# Designing a minibinder for a PAS domain-containing protein from Nisaea

An arginine reaches out from a helix beside a patch of nonpolar side chains, with other charged residues around the rim. This site belongs to our target, a PAS domain-containing protein from Nisaea. Every structure here is modelled, so read each effect on binding as a prediction, not a measurement.

Target sequence: MTRAAHSMAEMRRLLPSIENPSIAEFAEYWMSIHPQDRLPSRENFDPVEIPRLLPHIVLVDVESDPLRFQVRVQGTEVCRAMGRDLKGHYLDESFEDFESTYPYIDRRRVVETGLPTHRLGSPSLPFALDFIPIERLHLPLSTDGRTVDKVLSIFLYQQKHKNWLVDRTF

The starting design is a 72-residue helical minibinder: MKLLRKMVGTDEDIDIAPELLAYLDGFDKEEIKEVLSELLEFYVELNDIEMSEDKKDKIVDEVADYIMKLQQ

Predicted starting complex, target first:
């Protein structure tokens, strides 16, 4: 089975565990843009098709030897939640002991395996509401259909806390 | 991204994705500009395009005006 076929199978396996409907929508979009037997490339990804999701998305470039992630785009809601925009910066410059952190571990797994990763848990970065779990999905992009050279990530607060967040802000 | 290419350099009818127009239906100009600004940011980075903030603002404002006109 090709890397792309394994990646698609993994995404299908993860879908039932995704709690936030916007993350599920993003997962299904990424599945829909696959060329046959290839991971999708940046050219397959068309932001016009998912405008509502873009504020929650981060795109990083992957560098090899050593493995590094450079932020190319950080969605405006991610900027607001973090209080800063990492565009142009490497993730290893923003985290102490980066290689032991989930931002590294999750993305390294995507790069090495070509498989999506999904995680519910406490924020790895200081967000405005850092006591509420964040749901994350990390997805590979590949120019050659096998080698992961970009990672798309989407972040939303866990859906089951949404109602009390509204009460707290007013 | 056909939408942004056609908008910036065309003497022709602008081809805006029907999905985007449907999403923007009922939005005011400022809401449309926010969506377009996010789209443009992804577009320039995905395509390695250098573009000043002033030029981005101008394109967003012009495209927002065009979309408002289509909604009339």
């Amino acid at each position: 089975m090709t890397r792309a076929a394994h990646s698609m199978a993994e995404m299908r396996r993860l879908l039932p565990s995704i709690e936030n409907p916007s993350i599920a929508e993003f997962a299904e979009y990424w599945m829909s843009i696959h060329p046959q037997d290839r991971l999708p490339s940046r050219e397959n990804f068309d932001p016009v098709e998912i405008p509502r999701l873009l504020p929650h998305i981060v795109l990083v470039d992957v560098e090899s030897d050593p493995l590094r992630f450079q932020v190319r785009v950080q969605g405006t809601e991610v900027c607001r939640a973090m209080g800063r925009d990492l565009k142009g910066h490497y993730l290893d410059e923003s985290f102490e002991d980066f290689e032991s952190t989930y931002p590294y571990i999750d993305r390294r797994r995507v790069v090495e395996t070509g498989l999506p990763t999904h995680r519910l848990g406490s924020p790895s970065l200081p967000f405005a509401l850092d006591f509420i779990p964040i749901e994350r999905l990390h997805l590979p992009l590949s120019t050659d259909g096998r080698t992961v050279d970009k990672v798309l990530s989407i972040f939303l607060y866990q859906q089951k806390h949404k109602n009390w967040l509204v009460d707290r802000t007013f | 991204m056909k939408l942004l290419r056609k908008m910036v350099g065309t003497d022709e009818d602008i081809d805006i994705a029907p999905e985007l127009l449907a999403y923007l239906d009922g939005f005011d100009k400022e809401e449309i500009k926010e969506v377009l600004s996010e789209l443009l940011e992804f577009y320039v980075e995905l395509n390695d395009i250098e573009m000043s903030e002033d030029k981005k603002d101008k394109i967003v404002d012009e495209v927002a005006d065009y979309i408002m006109k289509l909604q009339q």

Mutations are always in the binder, and each design is built on and compared with the running best, initially the starting design.

## 1. L46N

Binder L46, in helix 3, rests against target R42, F45, P47 and L59, and its backbone hydrogen-bonds to that arginine. Does L46N outperform the running best?

No, it is predicted to bind far worse, and no reliable bound arrangement emerges. A polar amide probably suits these largely nonpolar surroundings poorly.

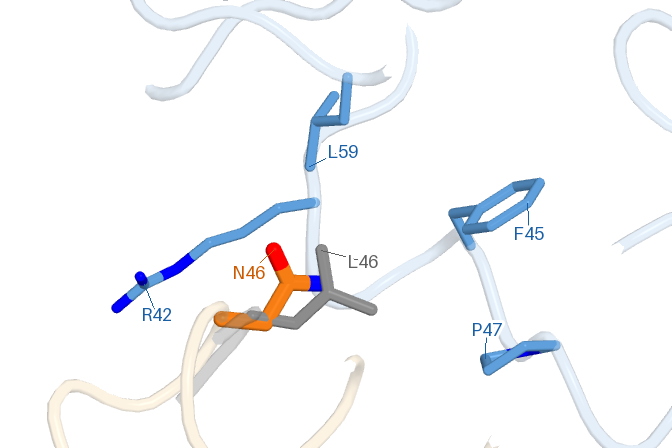
L46N is shown with the old side chain in gray, the new one in orange, and target R42, F45, P47 and L59 in blue. Each close-up shows one of several predicted models, with close polar atoms joined by dashes; only those that persist from model to model count as bonds in the text.

## 2. L39M

Binder L39, also in helix 3, touches target P47, V48 and L54. What is the expected effect of L39M?

It is expected to enhance binding and becomes the running best. Methionine keeps the same partners, while binder L4 replaces M1 against target P47. The longer, more flexible side chain may fit this nonpolar surface more closely.

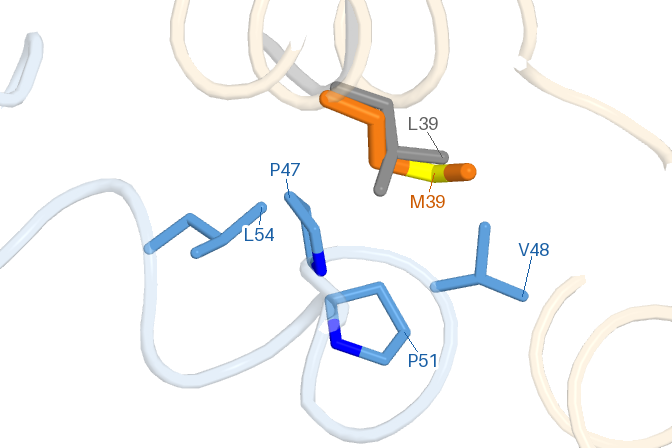
L39M is shown with target P47, V48, P51 and L54.

## 3. F42M

Binder F42 lies against target P47, L54, I57 and V73. What happens to binding with F42M?

Predicted binding stays about level, so F42 remains. Methionine trades target L54 and I57 for F45 and L59. One set of hydrophobic contacts apparently substitutes for another.

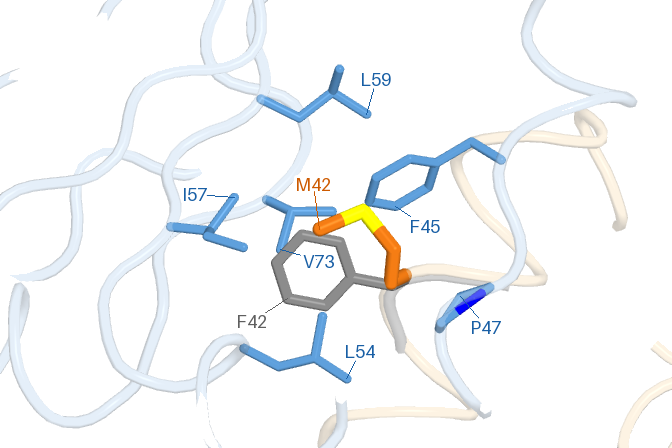
F42M is shown with target F45, P47, L54, I57, L59 and V73.

## 4. E41R

Binder E41 touches target V73 and forms a salt bridge with K87. Does E41R beat the running best?

No, predicted performance is on par, and E41 stays. Arginine still touches target V73, pairs with D85 instead, and hydrogen-bonds to the Q74 backbone. This edge seems to offer a partner for either charge.

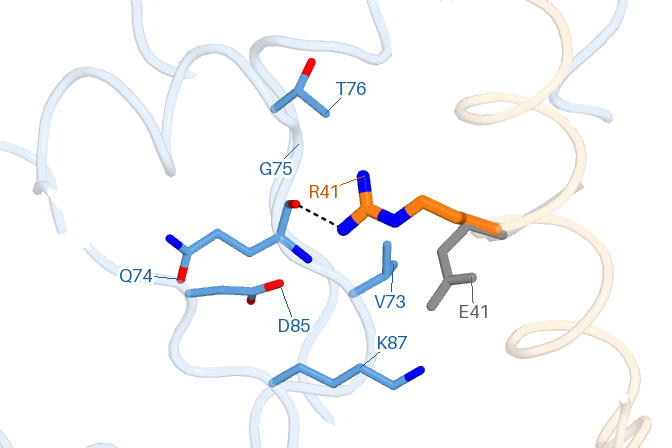
E41R is shown with target V73, Q74, D85 and K87.

## 5. L46W

Binder L46 nestles among target R42, F45, P47 and L59. How is L46W expected to affect binding?

It is expected to diminish binding sharply, and the model cannot place the binder with confidence. Tryptophan is hydrophobic, but its double ring is probably too bulky here.

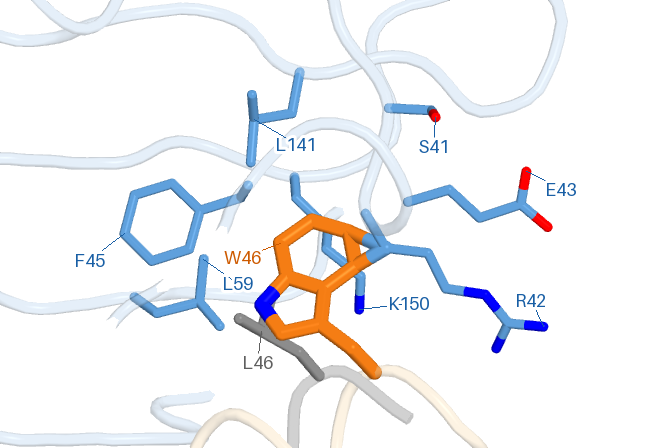
L46W is shown with nearby target residues including R42, F45, L59 and K150.

## 6. L3R + F42H + L46A + K56L

Binder F42 and L46 cover the target's nonpolar patch, L3 makes no lasting contact, and K56 sits near the like-charged target K87. What happens with L3R + F42H + L46A + K56L?

Predicted binding deteriorates greatly, with no dependable docking. Making one central side chain polar and shortening another could explain it, although this design cannot separate the four mutations.

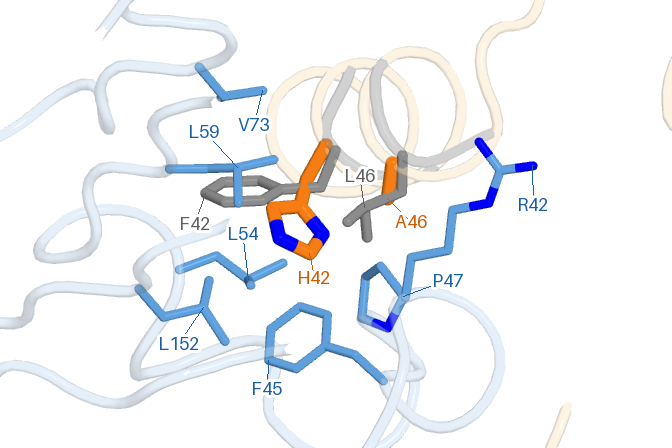
F42H and L46A, laid onto the earlier design's pose, are shown with target residues including R42, F45, P47, L54 and L59.

## 7. E45Y

Binder E45 touches target V73 and forms salt bridges with R72 and K87. Does E45Y outperform the running best?

No, it is predicted to underperform. Tyrosine contacts target L59, R72, V73 and K150 and hydrogen-bonds to D61, but both salt bridges vanish, and binder L20, M39 and L46 each lose a contact. The ring's gains apparently cannot replace an acid between two positive charges.

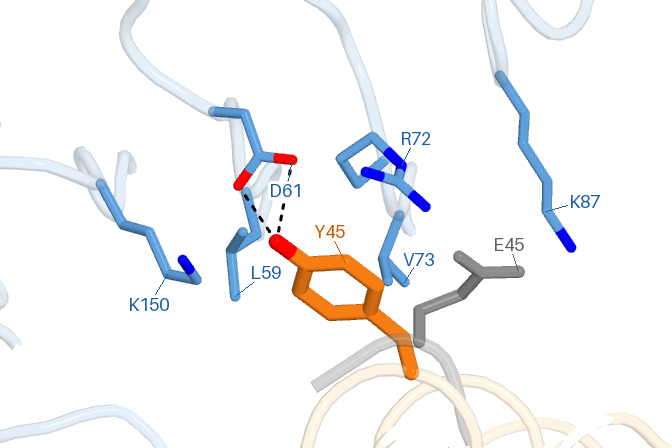
E45Y is shown with target L59, D61, R72, V73, K87 and K150.

## 8. I59A

Binder I59, in helix 4, has no persistent contact with the target. What is the expected effect of I59A?

It is expected to enhance binding and joins L39M in the running best. Alanine makes no steady contact either, so the interface does not explain the gain. A change in the binder's internal packing is one possibility.

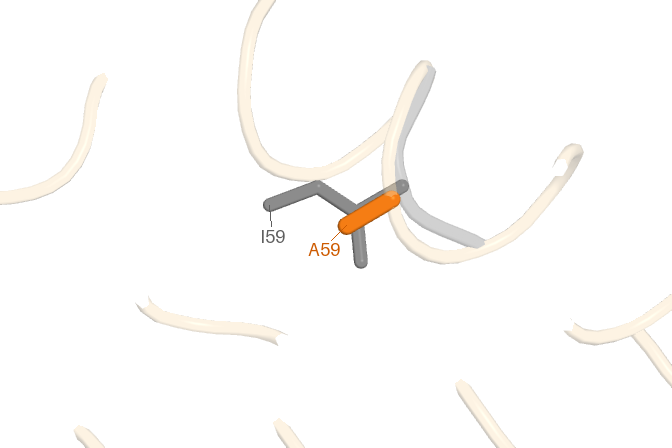
I59A is shown with no target residue close enough to draw.

## 9. M39L

Binder M39 rests on target P47, V48 and L54. What happens when M39L restores leucine?

Binding probably deteriorates in the model, so M39 stays. Leucine meets the same partners, while binder E41 loses touch with target V73. This agrees with design 2 and suggests that side-chain shape matters even when the neighbors are unchanged.

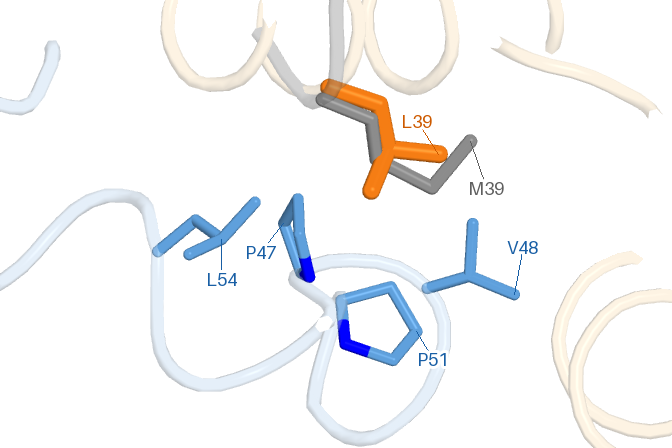
M39L is shown with target P47, V48, P51 and L54.

## 10. D25E

Binder D25 sits in a loop without steady target contact. Does D25E improve on the running best?

No, predicted binding is about the same, and D25 remains. Glutamate keeps the charge and also finds no lasting partner, which likely explains the indifference.

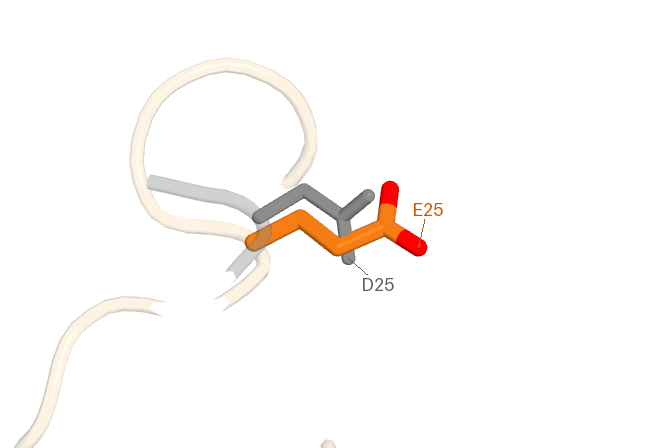
D25E is shown with no target residue near enough to draw.

## 11. N47M

Binder N47, at the end of helix 3, only grazes target R42. What should we expect from N47M?

It is expected to have little effect and is not kept. Methionine leans on target R42 and E43, and binder F42 gains nonpolar neighbors, while E41 loses target V73. Additional contacts evidently need not improve the prediction.

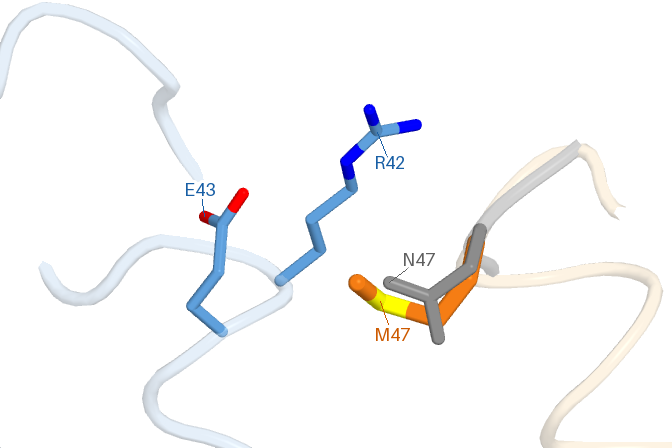
N47M is shown with target R42 and E43.

## 12. T10E + A17P + N47Y + K55E

Binder T10, A17 and K55 have no steady target partners, and N47 just brushes target R42. What happens with T10E + A17P + N47Y + K55E?

Predicted binding improves, and all four enter the running best. Binder P17 meets target V48, and Y47 lies against target R42 and hydrogen-bonds to its backbone. Neither new glutamate makes steady contact. Binder M1 gains target E43, while D48 loses its salt bridge to target R42. The proline and tyrosine may usefully extend the interface, but no mutation can be credited alone.

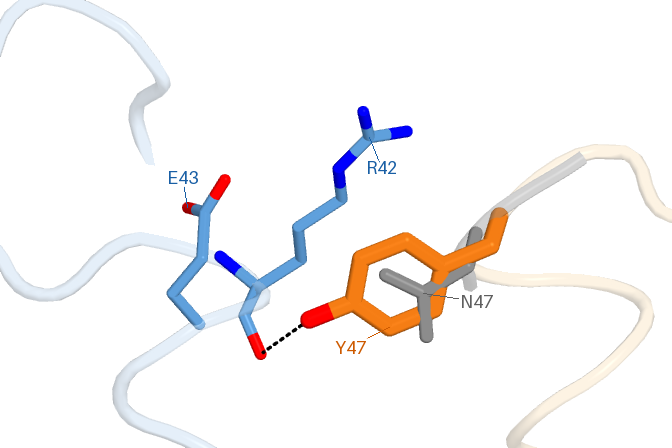
N47Y is shown with target R42 and E43.

## 13. L4Y + F42Y + E45W + L46D

Binder L4 touches target P47 and V48, F42 covers the nonpolar patch, and E45 bridges target R72 and K87. Binder L46 now contacts target R42, F45, L59 and K150. Does L4Y + F42Y + E45W + L46D outperform the running best?

No, it is predicted to fall far behind. Binder Y42 keeps broad contact, but Y4 disengages and W45 forms neither salt bridge. Binder D46 pairs with target R42 while giving up leucine's other partners. Together, the losses probably outweigh that new ion pair.

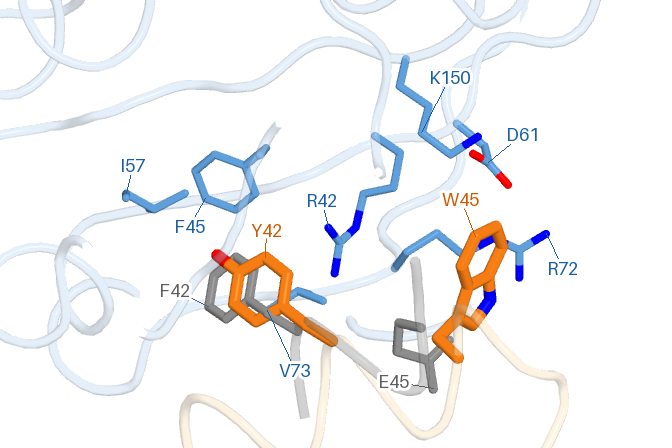
F42Y and E45W are shown with target residues including R42, F45, D61, R72, V73 and K150.

## 14. L4A + L20V + F42L + Y47H

Binder L4 and L20 share target V48, F42 spans target P47, L54, I57 and V73, and Y47 holds target R42. What is the expected effect of L4A + L20V + F42L + Y47H?

It is expected to diminish binding greatly. Binder A4 scarcely reaches target V48, V20 loses target P51, and L42 exchanges target L54 and V73 for L59. Binder H47 preserves the hydrogen bond. Shrinking several side chains together probably loosens the fit.

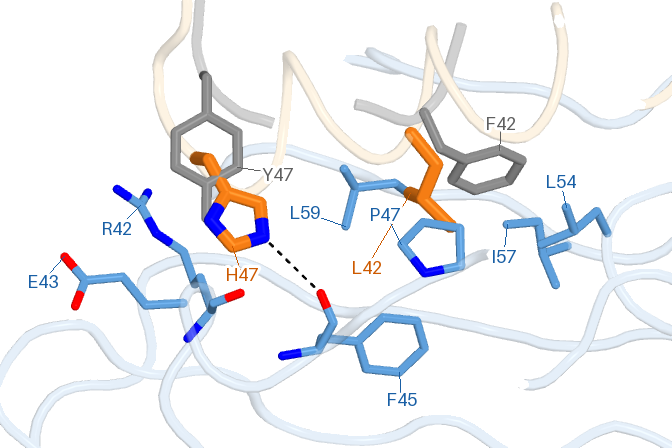
F42L and Y47H are shown with target residues including R42, E43, P47, L54, I57 and L59.

## 15. E38Q + Y43D + E45D + L46V

Binder E38 touches target L54 and P55 and hydrogen-bonds to T76, while Y43 skims target P47. Binder E45 bridges target R72 and K87, and L46 sits against target F45 and L59. What happens with E38Q + Y43D + E45D + L46V?

Predicted binding deteriorates severely. Binder Q38 loses the hydrogen bonds, D45 hardly reaches target R72, and V46 touches only target R42. Binder D43 gains a salt bridge to that arginine, apparently too little to offset the combined losses.

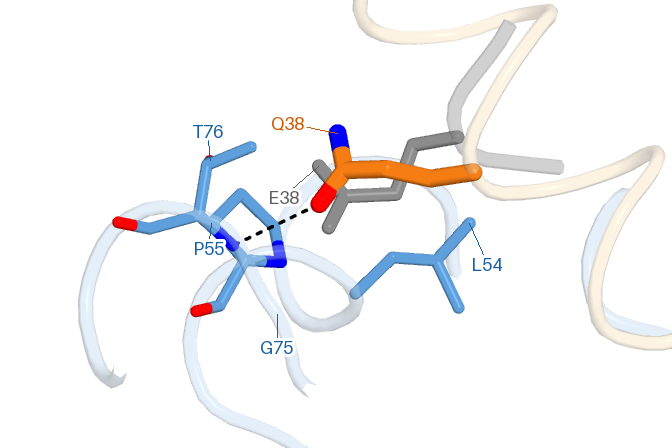
E38Q is shown with target L54, P55, G75 and T76.

## 16. L46A

Binder L46 contacts target R42, F45, L59 and K150. Does L46A alone beat the running best?

No, it is predicted to bind far worse. Alanine keeps the backbone hydrogen bond to target R42 but loses all of leucine's packing. That points to the side chain as the important contribution.

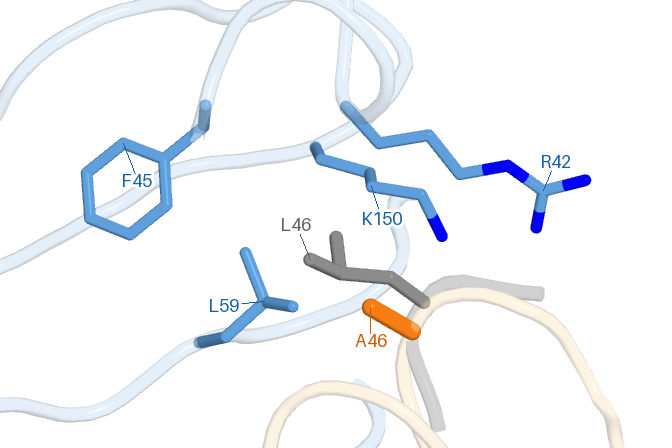
L46A is shown with target R42, F45, L59 and K150.

## 17. E45Y

Binder E45 still pairs with target R72 and K87. What is the expected effect of E45Y on the updated running best?

It is expected to diminish binding greatly. This time tyrosine touches target R72, V73 and K87 and hydrogen-bonds to the lysine, while binder Y47 loses its hydrogen bond. As in design 7, both of glutamate's salt bridges disappear, suggesting that its charge matters.

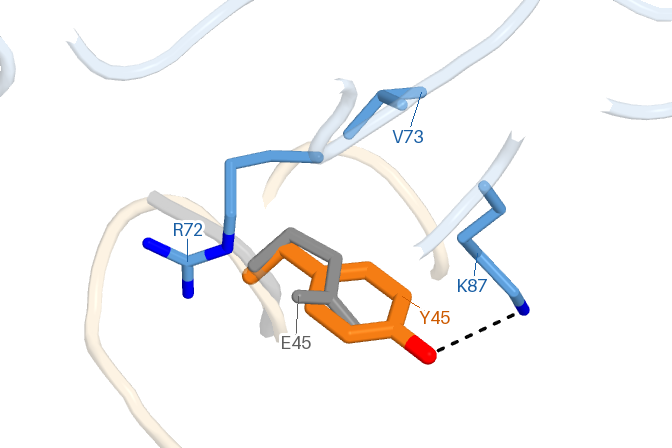
E45Y is shown with target R72, V73 and K87.

## 18. L46F

Binder L46 occupies the space among target R42, F45, L59 and K150. What happens with L46F?

Predicted binding deteriorates sharply. Phenylalanine keeps the backbone hydrogen bond and most partners, swapping target K150 for L141. However, binder M1, E41 and Y47 each lose an interaction, so the larger ring may disturb how the binder sits.

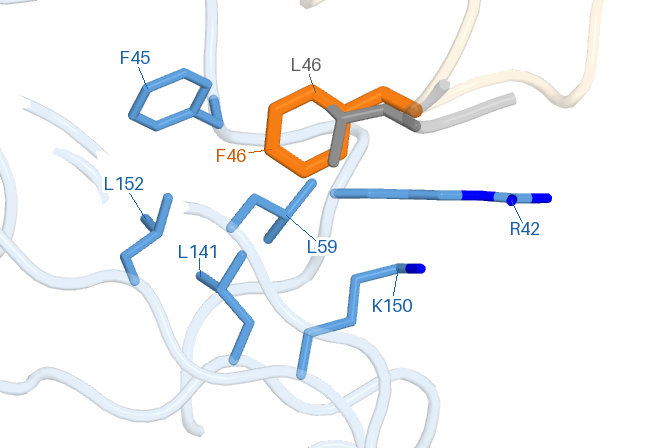
L46F is shown with target R42, F45, L59, L141, K150 and L152.

## What this target wants from a binder

The best design overall is design 12, carrying T10E + A17P + L39M + N47Y + K55E + I59A. It is predicted to bind far better than the start, with a confidently modelled interface.

Final sequence: MKLLRKMVGEDEDIDIPPELLAYLDGFDKEEIKEVLSEMLEFYVELYDIEMSEDEKDKAVDEVADYIMKLQQ

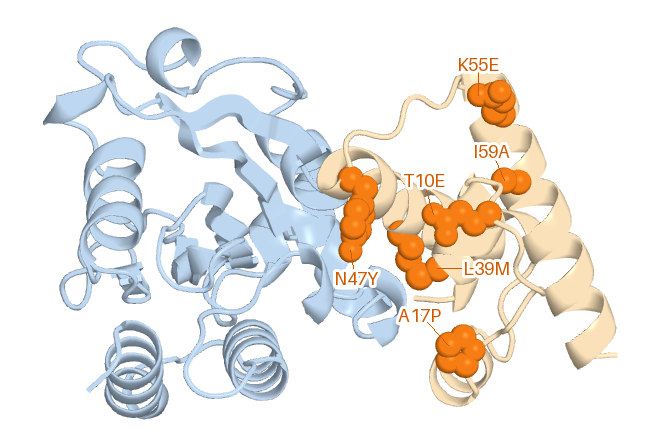
The whole final complex shows the target in pale blue, the binder in pale orange, and side chains that differ from the start as orange spheres.

The predictions favor an interface carried by binder helix 3. Position 46 is the most demanding, with leucine against target F45 and L59 outperforming every replacement tried. Methionine is preferred to leucine at binder position 39, over target P47, V48 and L54. Position 42 accepts phenylalanine or methionine on the neighboring nonpolar surface.

At the rim, the models favor binder E45 between target R72 and K87, while binder position 41 tolerates glutamate or arginine. Binder E38 hydrogen-bonds to target T76, Y47 engages target R42, and L4, P17 and L20 gather around target V48, although none of these five was tested alone. Binder A59 helps the prediction without steady target contact.

The predictions argue against polar, smaller or aromatic side chains at binder position 46, against trading the acid at 45 for a ring, and against shrinking several nonpolar interface residues at once.